# Reading a minibinder's interface, side chain by side chain

The starting design is a 63-residue minibinder that lays its second helix across an antibiotic biosynthesis monooxygenase from Actinomycetota. Every structure and binding outcome here comes from computation rather than experiment.

Target: MLIVAGHFDVDPAERDEFITSKLDAMRGTRTENGCLEYVMSADPVDATRVVLFERWADQAAFDGHMAAMAAAPRGGGPAPKGFSVKIYDIAGERSFG

Starting binder: GYQPDFKNLTPEETQEVADLIEEVARKRRMTPRETLLLKYIFFQQYYDNPLETIKRVLRKALQ

This is the structural model for those sequences.
Amino acid sequence: MLIVAGHFDVDPAERDEFITSKLDAMRGTRTENGCLEYVMSADPVDATRVVLFERWADQAAFDGHMAAMAAAPRGGGPAPKGFSVKIYDIAGERSFG
Amino acid sequence: GYQPDFKNLTPEETQEVADLIEEVARKRRMTPRETLLLKYIFFQQYYDNPLETIKRVLRKALQ
């Protein structure tokens, strides 16, 4: 299991347009084999940030996702000013809910 | 490895972006998987952007 998480930096005036432009990609990605979670969401405290959170069953699922995105048509939308994203290899998990 | 084909770049400009991504990967000692994620993010977020925008963001990522 791995997590891909971080944020995109955006102009606050463009943030809603950025997120809206990713809706079809999010819906499509959530149907991919091994996609457990996939979201780009407004940070309610920092208007310059769009939070990215992905959870993938294994490396093969994530590799398949990267290949699918390389082949897919892209929607329009504002380019982010930058981003900070990391891959986390999960050694274990516990349920709290 | 994976090499994105940006909408508005020539093959020469695409190679220039690829070289810069590999420079980032070497300087930061990135794994092959991290390097692929970097390529993926640039392809997804900057596909139709001009060369200078892509280069500016990559250079900022080096800092």

Along that helix, the binder's L37, L38, I41 and F42 cover a hydrophobic strand bearing target F83, V85 and I87, while its L36 and Y40 rest against a target helix around M66. Just beyond, binder Y46 and Y47 meet the target loop running through R74 and P80.

Each candidate is built from, and compared with, the best design so far: the incumbent. Substitutions are always in the binder.

## 1. Q45E and Y47W

Q: Do Q45E and Y47W strengthen or weaken the complex?

A: Neither, by prediction, so the start remains the incumbent. Glutamate turns a hydrogen bond with target K22 into a salt bridge, and tryptophan leans on target R74 as tyrosine did. Both positions keep their partners, with no net benefit.

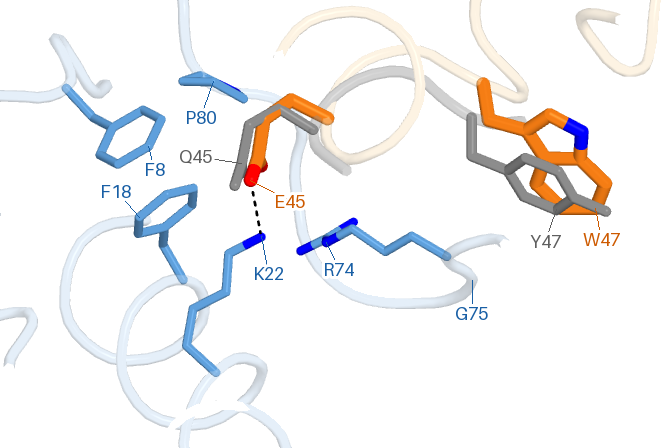
Q45E and Y47W near target K22 and R74, with old side chains gray, new ones orange and target residues blue. In every panel, a dashed line is a polar contact in that particular model; the text follows the consensus of the predictions, so the two can differ.

## 2. L36W

Q: Can you tell me whether L36W improves or worsens binding?

A: It looks neutral in the model, and L36 stays. Either side chain touches target M66 from helix 2, suggesting that extra bulk adds little here.

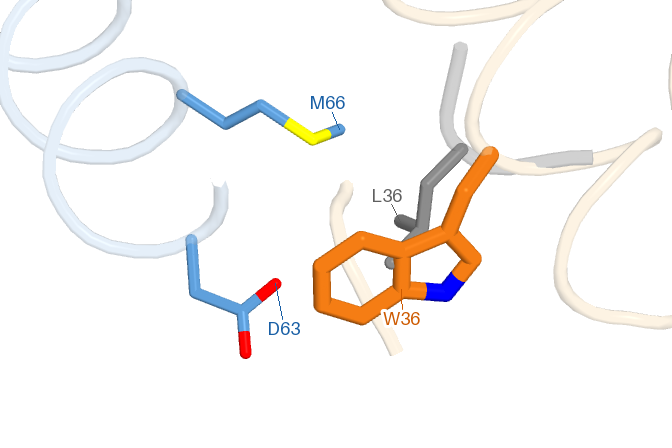
L36W beside target D63 and M66.

## 3. Q45N

Q: Were the binder to carry Q45N, how would it fare?

A: Likely better, and this candidate becomes the incumbent. Asparagine keeps the hydrogen bond to target K22 and the contact with P80, but withdraws from target F8 and F18. Binder F43 also picks up target R74. The shorter amide may satisfy the lysine without pushing a polar group against aromatic rings.

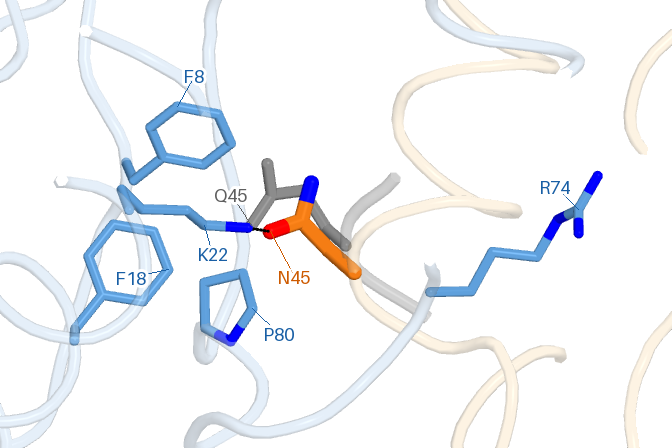
Q45N among target F8, F18, K22 and P80.

## 4. F43D

Q: Could you tell me whether F43D improves affinity?

A: Yes, predicted affinity improves, and F43D is carried forward. This helix 2 position still lies against target R74, but now forms a salt bridge with it, as does binder D5. The gain could come from charge pairing or simply from shedding a bulky hydrophobic ring.

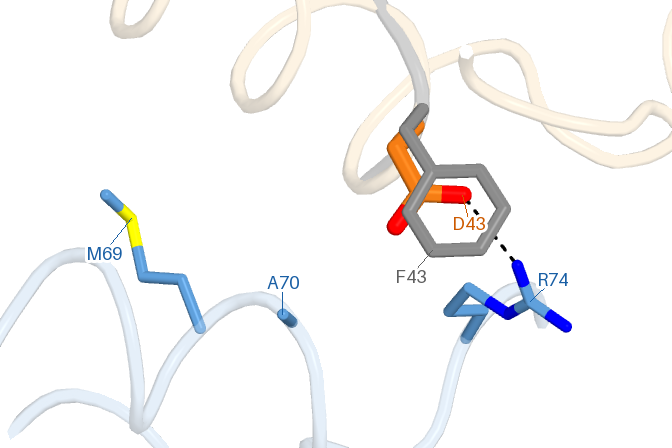
F43D near target M69, A70 and R74.

## 5. Y46R

Q: Y46R: good idea or bad idea for binding?

A: Bad idea; predicted binding drops sharply, so Y46 stays. The loop tyrosine nestles against target A79, P80 and F83 and hydrogen-bonds to the P80 backbone. A flexible, charged arginine plausibly suits that nonpolar patch poorly, but the candidate cannot be placed reliably, so its contacts are unknown.

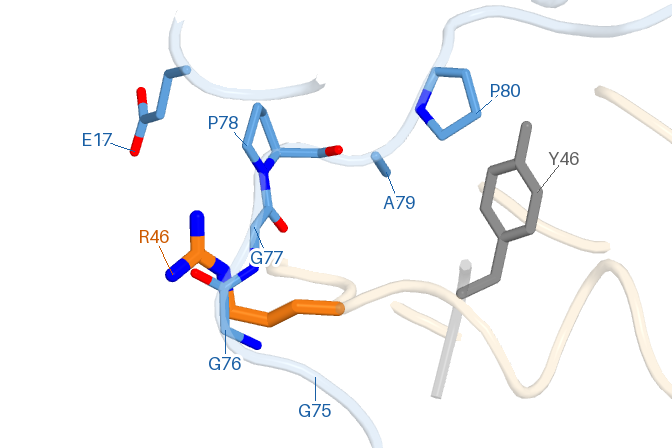
Y46R, laid onto the earlier design's pose, near target P78, A79 and P80.

## 6. A61H

Q: Does A61H strengthen or weaken the complex?

A: It strengthens the modelled complex and joins the incumbent. Alanine on helix 3 makes no lasting contact, whereas histidine reaches target F83, and binder K60 gains a hydrogen bond to the backbone of target K81. The added ring probably extends the binder's cover of that phenylalanine.

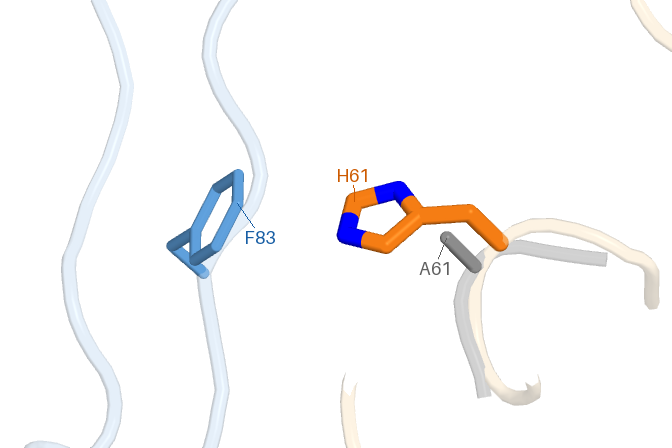
A61H beside target F83.

## 7. I41L and D48L

Q: Do I41L and D48L improve or worsen binding?

A: They worsen predicted binding, and neither is kept. In helix 2, L41 retains target F83 and V85 and adds F8. In the loop, L48 loses aspartate's faint touch on target G75, while binder D43 loses its packing against target R74. Altered branching or an unpartnered hydrophobic residue could be responsible; the pair leaves this open.

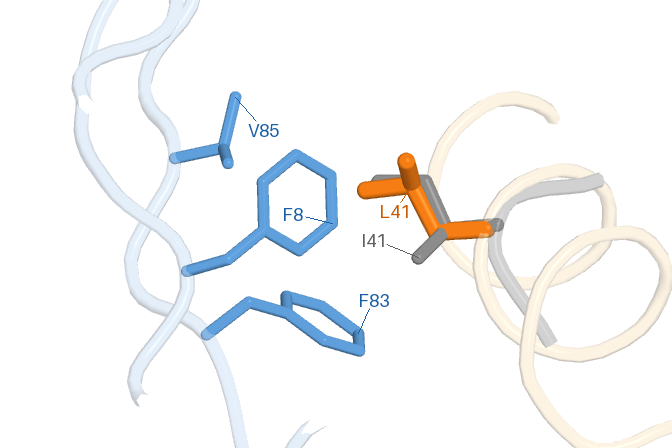
I41L among target F8, F83 and V85.

## 8. Y40V and N49E

Q: With Y40V and N49E, how would the binder fare against the incumbent?

A: Likely better, and both are carried forward. Valine keeps helix 2 against target M66 and M69 but gives up A70, which binder Y2 now contacts. In the loop, glutamate settles against target A79, which asparagine only grazed. A compact hydrophobic group seems sufficient for the methionines, though neither substitution can claim the gain alone.

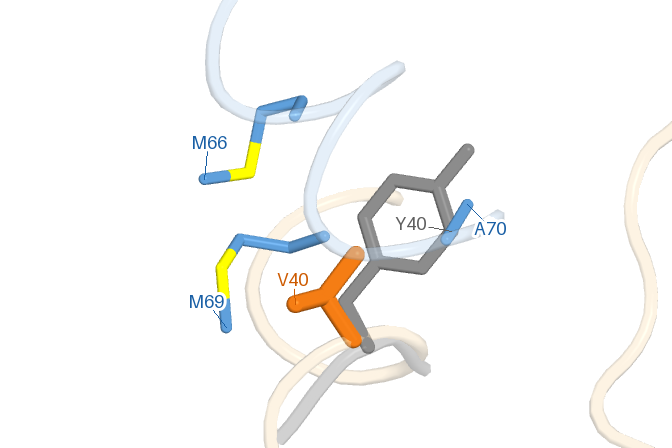
Y40V beside target M66, M69 and A70.

## 9. L37I

Q: Would you say L37I improves affinity?

A: No, computed affinity drops, and L37 stays. Isoleucine keeps target M66 and I87 and adds F62, so the contacts do not explain the loss. Branching close to the backbone may fit this spot in helix 2 less comfortably.

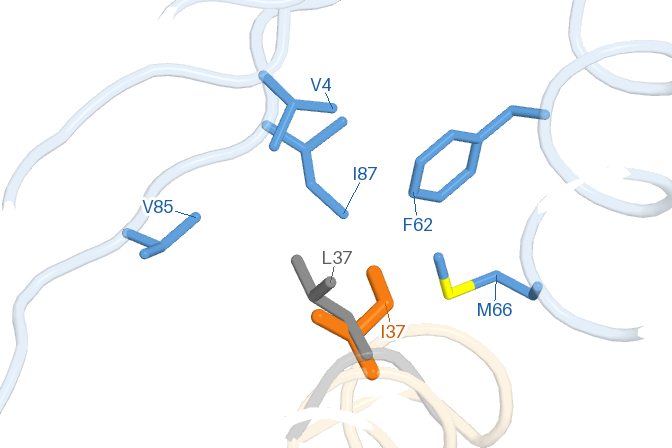
L37I among target F62, M66 and I87.

## 10. L36E and N45Y

Q: L36E with N45Y: good idea or bad idea?

A: Bad idea; modelled binding falls, and the incumbent stands. Glutamate puts a charge where leucine met target M66. Tyrosine reaches target F8 and F18 but presses against K22 without the hydrogen bond. Binder L37 and V40 also lose target M66. Either substitution could be costly.

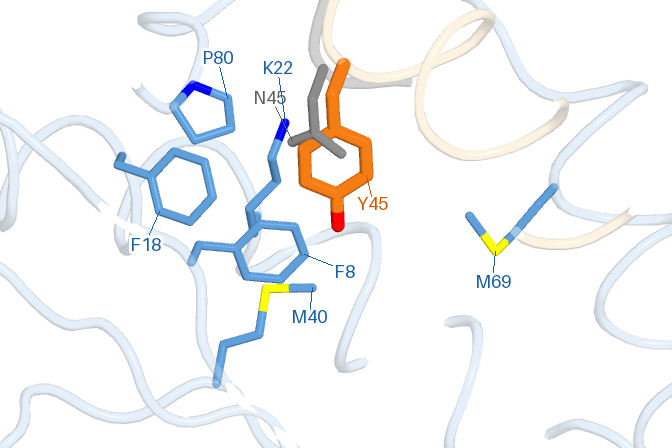
N45Y among target F8, F18, K22 and P80.

## 11. R33Y and Y47R

Q: Do R33Y and Y47R strengthen or weaken the complex?

A: They are predicted to weaken it, and both are dropped. On helix 2, Y33 trades arginine's salt bridge with target D63 for a hydrogen bond. R47 gains a hydrogen bond to the backbone of target A72 but sits against the like-charged R74, which binder D43 no longer contacts. Poorer electrostatics at either site could explain the result.

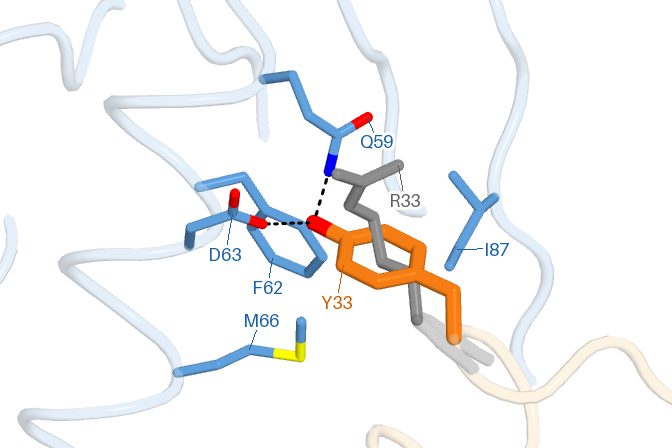
R33Y near target Q59, F62, D63 and I87.

## 12. R33K

Q: Can you tell me whether R33K improves or worsens binding?

A: Neither; the prediction is neutral, so R33 stays. Lysine preserves the salt bridge to target D63 while losing the hydrogen bond to target Q59 and the contact with I87. Positive charge may matter more here than arginine's particular shape.

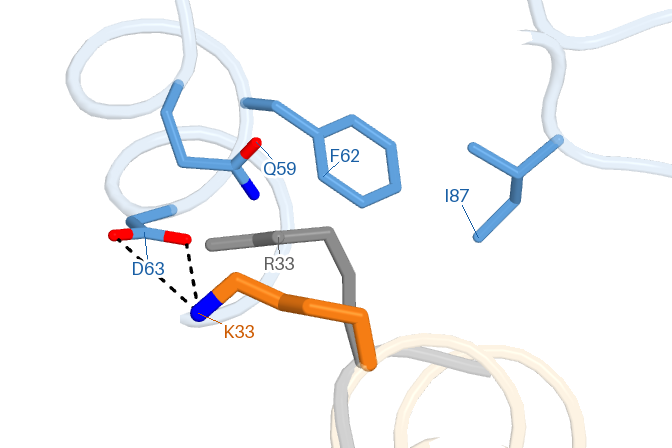
R33K near target Q59, F62 and D63.

## 13. D43S

Q: Were the binder to carry D43S, how would it fare?

A: Likely on par with the incumbent, which keeps D43. Serine forms no salt bridge and only brushes target R74. That suggests the earlier F43D gain owes more to replacing phenylalanine with something small and polar than to charge pairing.

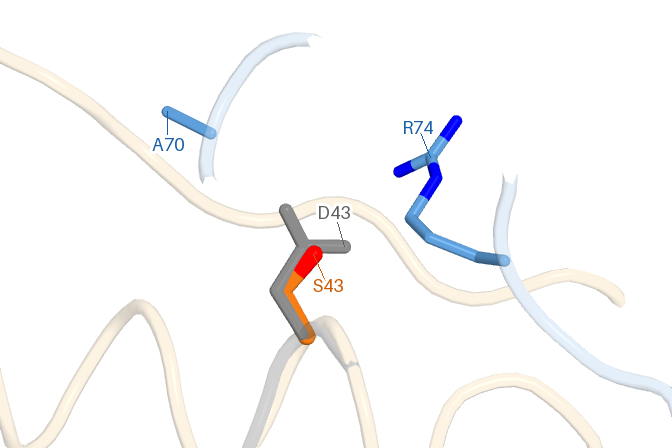
D43S near target A70 and R74.

## 14. F42I

Q: Could you tell me whether F42I improves affinity?

A: No, expected affinity is steady, and F42 remains. Both side chains meet target F83 from helix 2, and binder H61 adds a hydrogen bond to that residue's backbone. Hydrophobic contact without a ring appears sufficient at position 42.

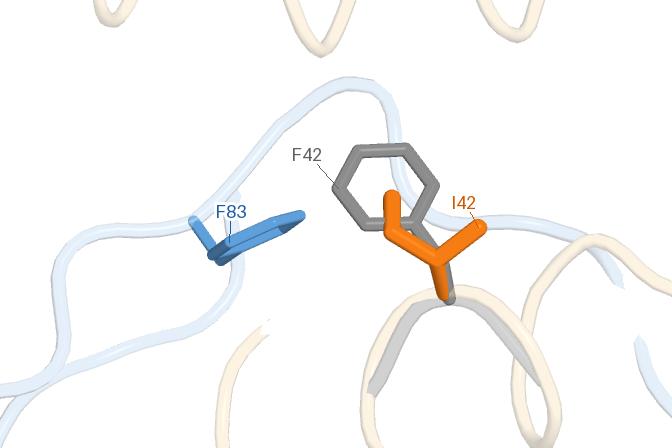
F42I beside target F83.

## 15. D5E

Q: D5E: good idea or bad idea for binding?

A: Neither, really. Predicted binding holds steady, and D5 stays. In the incumbent this loop aspartate hardly reaches target R74, whereas the longer glutamate lies against it and forms a salt bridge. Pairing with that arginine again seems to earn little, perhaps because water competes for the charges.

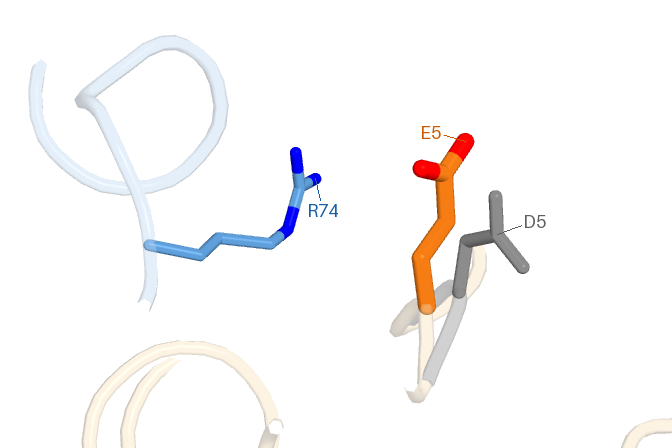
D5E beside target R74.

## 16. Y47E and H61E

Q: Do Y47E and H61E strengthen or weaken the complex?

A: They weaken the computed complex, and neither is kept. E47 adds a salt bridge with target R74, but E61 nearly loses histidine's contact with target F83. That loss fits the A61H result, although removing the ring at position 47 may also contribute.

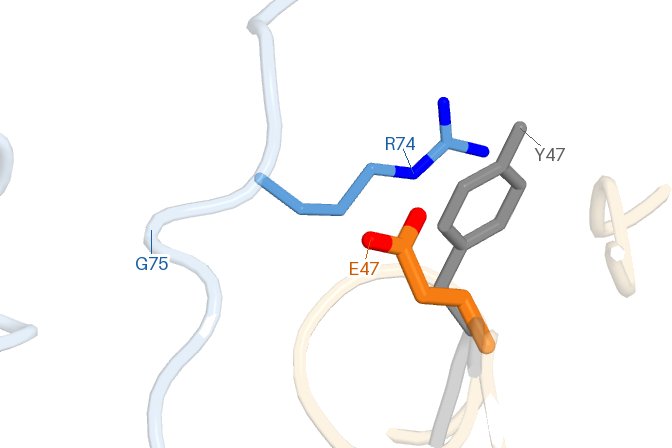
Y47E near target R74 and G75.

## The resulting design

The best design is candidate 8, carrying Y40V, F43D, Q45N, N49E and A61H. It is predicted to bind far better than the start, with a confidently modelled interface.

Final binder: GYQPDFKNLTPEETQEVADLIEEVARKRRMTPRETLLLKVIFDQNYYDEPLETIKRVLRKHLQ

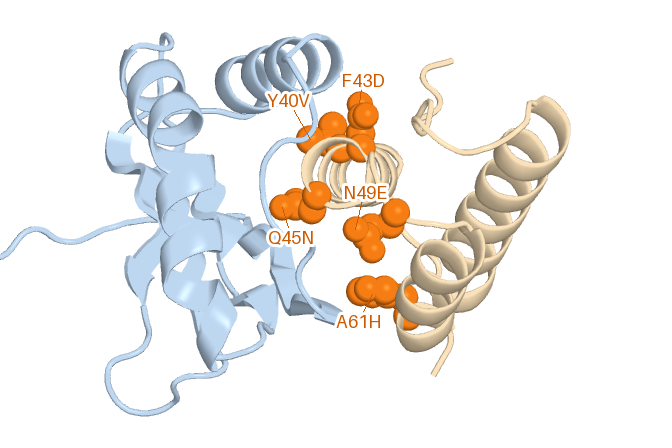
The final complex, with the target pale blue, the binder pale orange and side chains that differ from the start as orange spheres.

## What this target wants

The predictions favor a hydrophobic helix face, with binder positions 36, 37 and 40 against target M66, and 38, 41 and 42 around target F83. Positions 36 and 42 tolerate the other hydrophobic side chains tried, valine suffices at 40, and 37 prefers leucine to isoleucine. Binder Y46 and H61 add rings around target F83, and replacing Y46 with arginine is the clearest thing to avoid.

Among polar contacts, the predictions favor asparagine at binder position 45 for target K22 and a small polar residue at 43, while either arginine or lysine at 33 serves for target D63. Extra salt bridges to target R74 offer little by themselves. Charged residues at binder positions 36, 47 and 61, tyrosine at 33 or 45, and leucine at 41 or 48 deserve caution, although each loses only as part of a pair.